Student: How does a binder cover a patch of leucines, isoleucine and proline while satisfying the exposed backbone and charged residues nearby? That is the problem on this putative Se/S carrier protein-like domain-containing protein from Thermacetogenium phaeum.

The target sequence is MADGGGSFAVTVFTFPSTHYALKAEKICQEAGVKALLIPLPRDIRADCGLALILRPAMRLRAEELLKGQDVRWDGVHQLAGEGRQGRMWKNLLADPGEGE

The starting minibinder, of 71 residues, is SAWKELVRFVNRVLREFRENWRGYNEDPLGYSEWYLLGLLDILENIPGSQEPPAQAAMREIREAIRIIRAQ

Structure prediction before any mutation:
């Protein structure tokens, strides 16, 4: 499956600390929102940290969940996973049936 | 604490890496290596990096990276 250009768009949340990132992942997972923690991409910043990625369509739902648990984020970005990374992100984040 | 939570997360990732290798990767060496290197950077630069559990997690990450590179 190479027709998607090997590109898969994600929304990236960044956080003031790894604690908030870890809490954010847990909150999303418990609410059934597919989300993945990744090392902070260098395209966004050169420092170390965890970022949370999810489909752009889930951004507002994720924000509602995080606000409801007093989890703050310090940035929201858009990124495209290319090639094998994009396919991996698609497998982990897409709802069933969306990869068709 | 934050560093203990991070170590717990890293240990989960390492377990998933070992148990679910085929399920996560079309290019396991490429994706898994950069992911593990990123986690290593984070652990090396947090408060608590010198604690024995954090040091053990870092050793396991380095070993996993060495194994991937030897493929």
């Amino acid at each position: 499956m190479a027709d998607g250009g090997g590109s898969f768009a994600v929304t990236v949340f960044t956080f003031p600390s790894t604690h908030y990132a870890l809490k954010a992942e847990k909150i999303c997972q418990e609410a059934g929102v597919k989300a993945l923690l990744i090392p902070l991409p260098r395209d966004i910043r050169a420092d170390c940290g965890l970022a949370l990625i999810l489909r752009p369509a889930m951004r507002l739902r994720a924000e509602e969940l995080l606000k409801g648990q007093d989890v703050r984020w310090d940035g929201v970005h858009q990124l495209a996973g290319e090639g094998r990374q994009g396919r991996m992100w698609k497998n982990l984040l897409a709802d069933p049936g969306e990869g068709e | 604490s934050a560093w203990k939570e991070l170590v717990r997360f890293v240990n989960r990732v390492l377990r998933e890496f070992r148990e679910n290798w085929r399920g996560y990767n079309e290019d396991p060496l490429g994706y898994s290596e950069w992911y593990l290197l990123g986690l290593l950077d984070i652990l090396e630069n947090i408060p608590g990096s010198q604690e024995p559990p954090a040091q053990a997690a870092m050793r396991e990450i380095r070993e996993a990276i060495r194994i991937i590179r030897a493929q």

Tutor: Every structure and binding effect here is a computed estimate that only experiments could confirm. From the binder's first helix, F9 lies against target L22, L37 and L50, E5 hydrogen-bonds to target H19, and R12 forms a salt bridge with target E25. From the second, Y35 covers target strand residues L37, I38 and P39 and hydrogen-bonds to the L37 backbone. Binder Y31 meets target Q85, M88 and W89, while D27 pairs with target R84.

Student: This design is our incumbent, the one to beat. What do the binder substitutions R12Y, E26D and N45M do?

Tutor: Predicted binding is weaker. Y12 gives up the salt bridge to target E25 and only grazes target L92. On the second helix, D26 and M45 lose touch with target R84 and C48. The binder shifts, also losing the E5 hydrogen bond and some F9 packing. The missing charge pair may contribute, but its effect is not isolated.

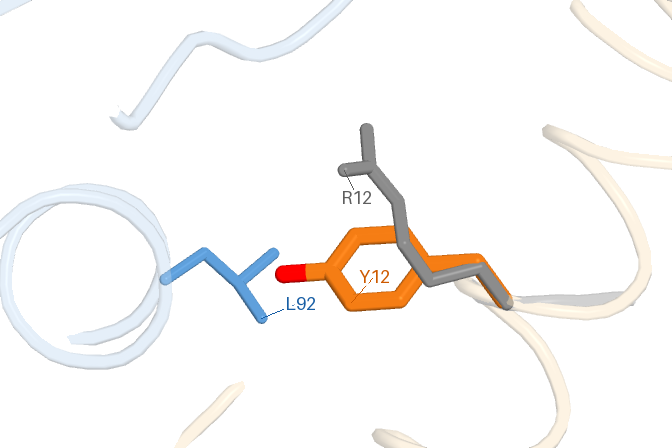
R12Y near target L92, with the old binder overlaid on the new pose, the old side chain gray, the new orange and the target blue. The close-ups each come from a single predicted structure, whose polar contacts are dashed; a bond that most other predictions lack is treated as absent in the text.

Student: What about F9Y, E26V and Y31D?

Tutor: This candidate has lower predicted affinity. Y9 keeps target L22 and L37 but loses L50, and V26 has no stable contact. D31 meets target R84 instead of Q85, M88 and W89. A small carboxylate is probably a poor replacement for a ring beside methionine and tryptophan.

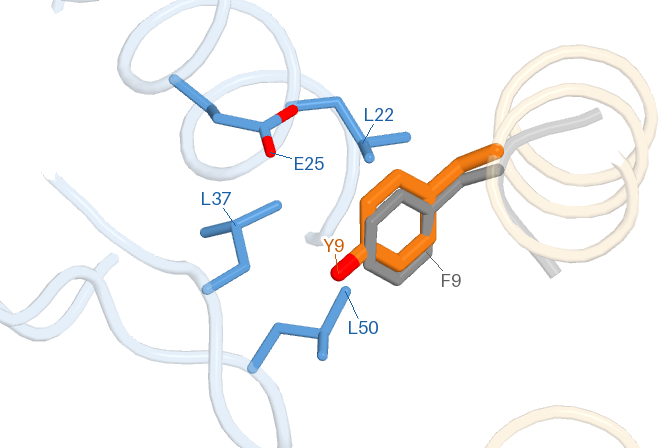
F9Y with target L22, E25, L37 and L50.

Student: And F9I with Y35M?

Tutor: Predicted binding is much weaker. M35 covers the same strand residues as tyrosine, but has no hydroxyl for the backbone of target L37. I9 trades target L37 for T18, and the binder moves, gaining some contacts while losing others, including the E5 hydrogen bond. Nonpolar coverage alone may be insufficient at position 35.

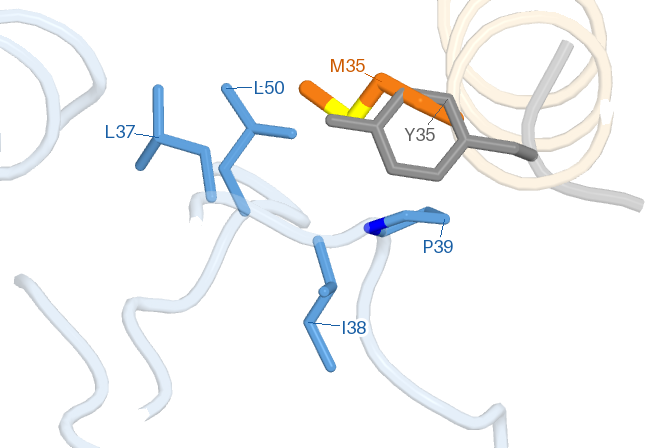
Y35M with target L37, I38, P39 and L50.

Student: How does a candidate with R12A and L39W fare?

Tutor: Its predicted affinity is far lower. It has no reliable placement on the target, so its new contacts are unknown. Alanine cannot keep the salt bridge to target E25, and tryptophan might crowd the spot where L39, on the second helix, lightly touches target P39 and L50.

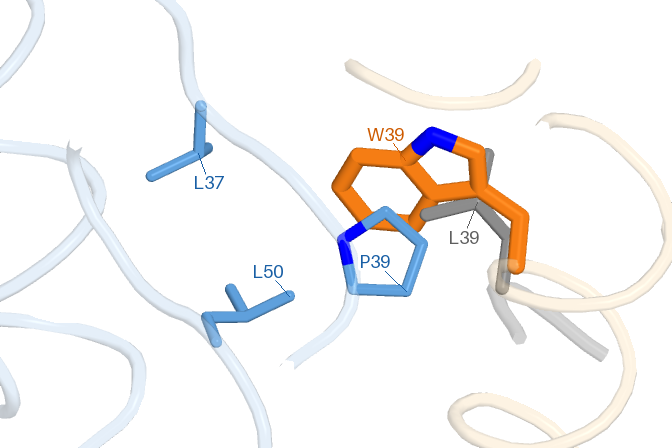
L39W with target L37, P39 and L50.

Student: What happens with A2S and Y35W?

Tutor: Predicted binding is much weaker. W35 keeps target I38 and P39 and reaches L36 and M88, but the backbone hydrogen bond disappears. On the first helix, S2 loses alanine's light touch on target T18 and H19, and E5 loses its hydrogen bond too. The larger ring seems unable to reproduce tyrosine's bonding geometry.

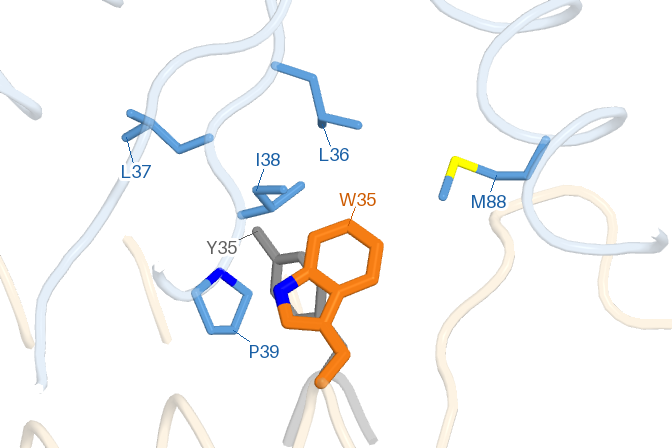
Y35W with target L36, L37, I38, P39 and M88.

Student: Suppose the binder takes E26S, L37E and Q50E.

Tutor: Predicted affinity is lower. S26 loses a marginal contact with target R84, while binder positions 37, in the second helix, and 50, in a loop, have no stable contact before or after. F9 also comes away from target L50, but the edited positions offer no clear explanation.

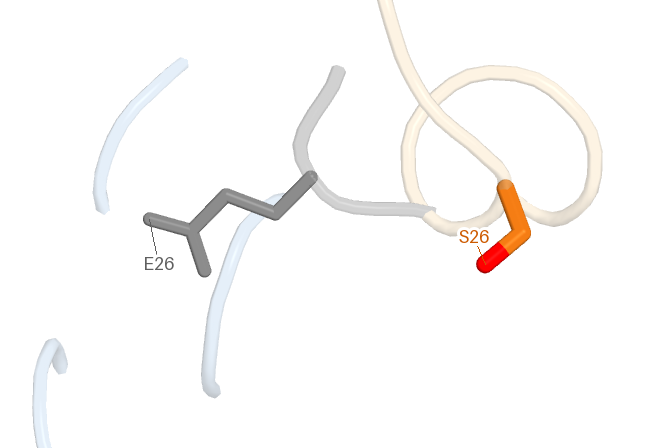
E26S, with the old binder overlaid on the new pose and no target residue close enough to draw.

Student: What of L6K, R12L and D41S?

Tutor: They make predicted binding far weaker, and the bound arrangement is uncertain. In the incumbent, L6 on the first helix brushes target L22 and L50, and D41 on the second brushes target C48. Placing a charge beside those leucines while removing the R12 salt bridge could be costly on both counts.

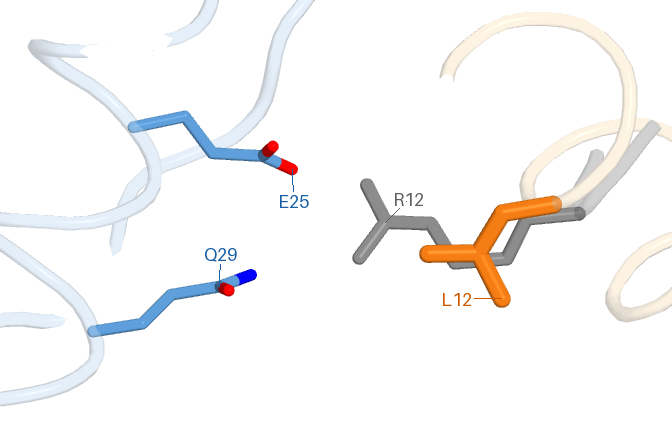
R12L with target E25 and Q29, the candidate overlaid on the incumbent's pose.

Student: How about A2Y with I42L?

Tutor: The pair lowers predicted affinity. Y2 gains packing against target H19. On the second helix, L42 keeps target G49 and L50 but exchanges C48 for T18, and F9 loses target L50. Isoleucine and leucine differ only in branching, so shape may matter here, though Y2 could also be responsible.

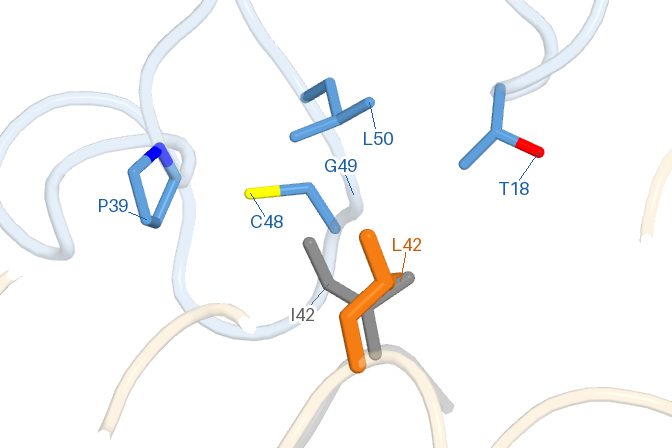
I42L with target T18, P39, C48, G49 and L50.

Student: What do E26Q, L39V and D41F give?

Tutor: Much lower predicted affinity. Q26 loses the light touch on target R84, and V39 grazes target P39 but no longer L50. Yet F41 rests against target R42 and C48, and binder I42 gains target P39. These contacts do not explain so large a drop.

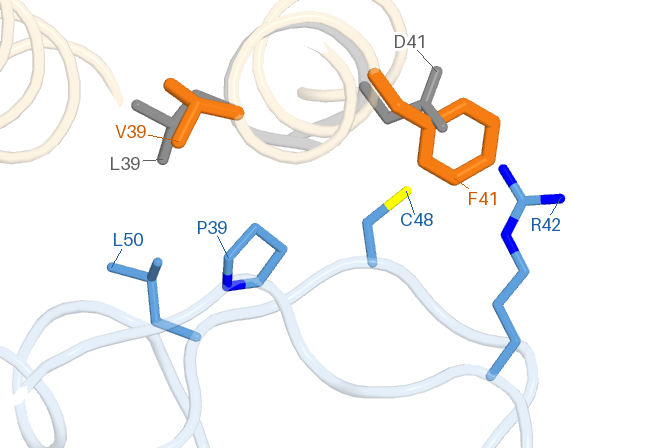
D41F and L39V with target P39, R42, C48 and L50.

Student: And Y35W paired with D41E?

Tutor: Predicted binding is far weaker, with no dependable pose to inspect. D41 only skims target C48, whereas Y35 both covers the target strand and bonds to it. Both candidates containing W35 fare badly, which suggests that losing tyrosine matters, although neither tests it alone.

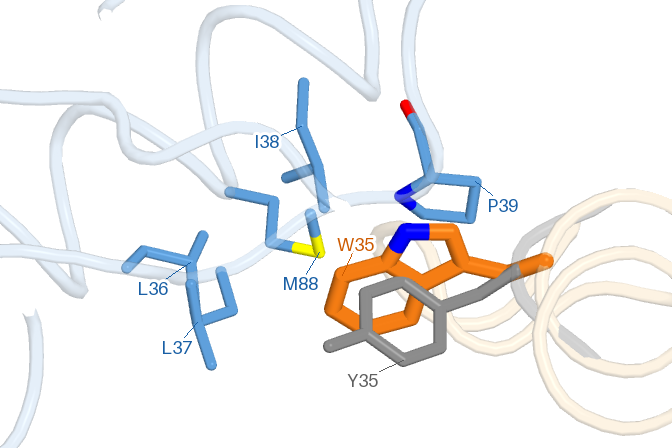
Y35W with target L36, L37, I38, P39 and M88.

Student: What follows from F9M and Y31I?

Tutor: Predicted affinity is much lower, and the binder cannot be placed with confidence. The rings facing the target's leucine cluster and its M88 and W89 are both gone. The replacements are hydrophobic, so flat aromatic shape may count at one or both sites.

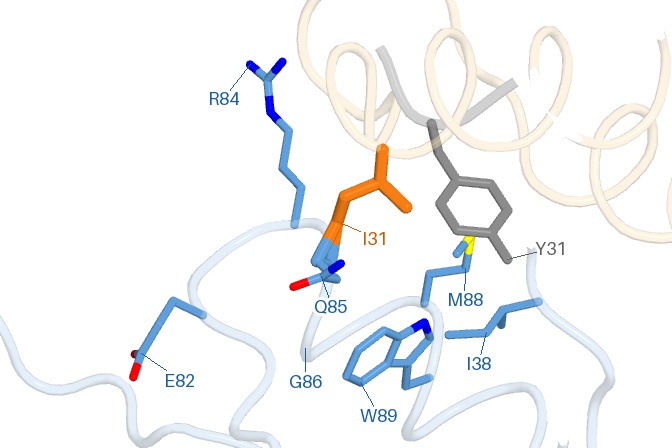
Y31I with target residues including I38, R84, Q85, M88 and W89.

Student: What about R18Q, S32N and A54V?

Tutor: Predicted binding is stronger, and this candidate replaces the starting design as incumbent. The positions lie in the binder's first, second and third helices respectively, and none holds a stable target contact before or after. An effect on the binder's own fold is conceivable, but the contacts leave the gain unexplained.

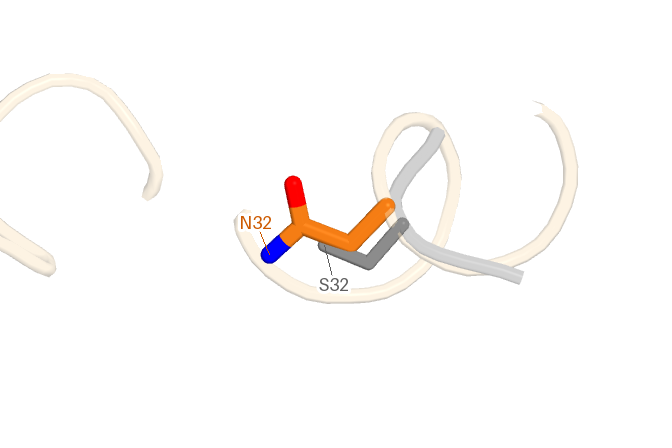
S32N, with no target residue close enough to draw.

Student: On that background, what do L6R and L39M do?

Tutor: Predicted affinity is far lower, so the incumbent stays. No trustworthy pose emerges. The original leucines lightly touch nonpolar target residues, L22 and L50 from position 6 and P39 and L50 from position 39. As with lysine, a charge at position 6 may suit those surroundings poorly.

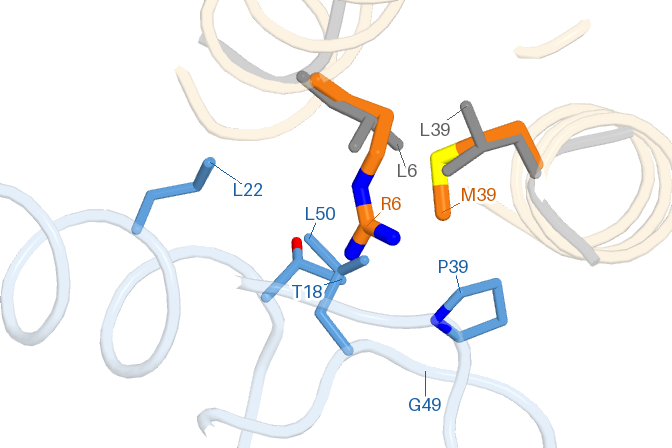
L6R and L39M with target T18, L22, P39, G49 and L50, the candidate overlaid on the incumbent's pose.

Student: How does the binder fare with A2S, L36F and G48E?

Tutor: Predicted affinity is higher, and all three are carried forward. S2 now brushes target T18 and H19, where the incumbent's alanine has no stable contact. Binder positions 36, in the second helix, and 48, in a loop, still lack stable contacts, and Y31 loses its packing on target Q85, M88 and W89. That hardly explains a gain, and A2S also appears in an earlier losing candidate.

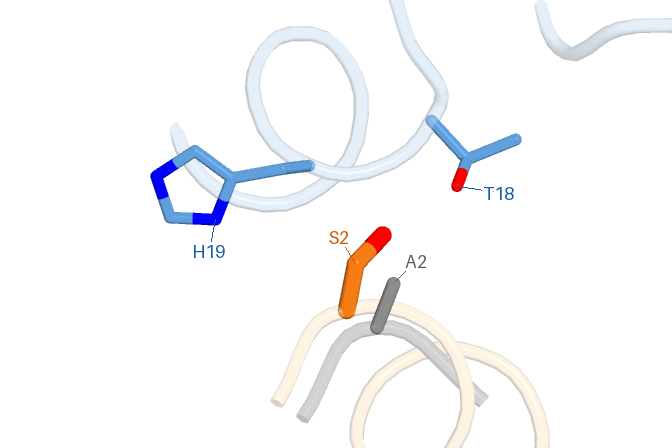
A2S with target T18 and H19.

Student: What happens with E5A, F9L and Y35K?

Tutor: Predicted binding is much weaker, so none is kept. The pose is too uncertain to assign contacts. Alanine cannot make the side-chain hydrogen bond to target H19, leucine offers the target's leucine cluster less surface, and lysine brings charge to a nonpolar stretch of strand. Any of these could contribute.

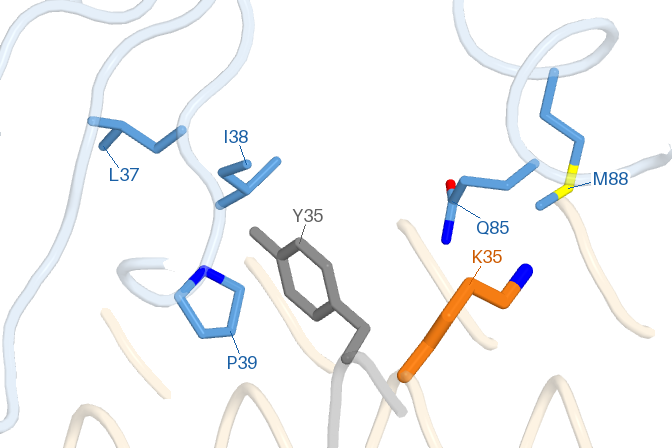
Y35K with target L37, I38, P39, Q85 and M88, the candidate overlaid on the incumbent's pose.

Student: And P28E with L37E in the binder?

Tutor: Predicted binding is stronger, making this the incumbent. On the second helix, P28 only grazes target L92, whereas E28 lies against target M88. Y31 regains target M88 and W89 and adds a hydrogen bond to W89. Binder position 37 still has no stable contact. Replacing proline may let the helix settle better, but P28E is never tested alone, and L37E appears in both a losing and a winning candidate.

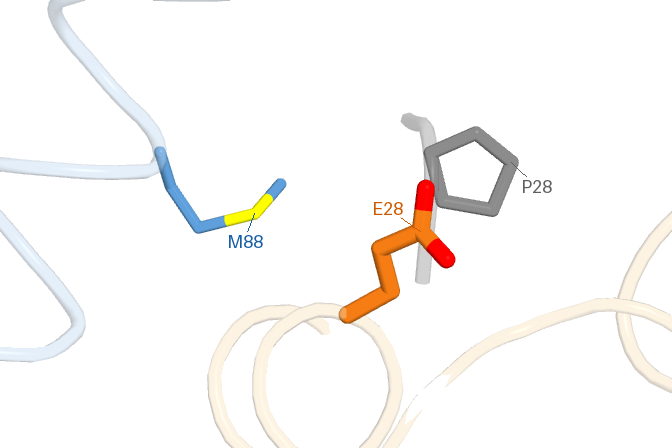
P28E with target M88, the old binder overlaid on the new pose.

Student: Which design is best overall?

Tutor: This incumbent, whose predicted affinity is far higher than the starting design's and whose interface is modelled with confidence. It carries A2S, R18Q, P28E, S32N, L36F, L37E, G48E and A54V.

Its sequence is SSWKELVRFVNRVLREFQENWRGYNEDELGYNEWYFEGLLDILENIPESQEPPVQAAMREIREAIRIIRAQ

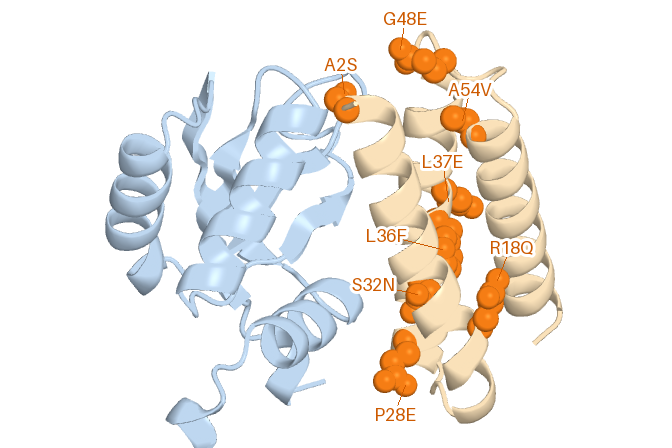
The final complex, with the target pale blue, the binder pale orange and side chains that differ from the start as orange spheres.

Student: So what does this target want from a binder?

Tutor: The predictions favor aromatic side chains over its nonpolar surfaces. Binder Y35 covers target L37, I38 and P39 while bonding to the strand backbone, with W34 beside it on target I38 and P39. F9 fits target L22, L37 and L50. Y31 meets target R84, M88, W89 and L92, with E28 also on target M88. Branched I42 covers target G49 and L50, and N45 sits against target C48.

Around these, they favor matched polar partners: binder E5 for target H19, R12 for target E25, and D27 for target R84 and R87.

They disfavor candidates that replace F9, R12, Y31 or Y35, put positive charge at binder position 6, or exchange binder L39. Because substitutions always come in groups, these warnings are inferences. Every predicted gain leaves the main contact residues in place and changes positions at the rim of the interface or away from it.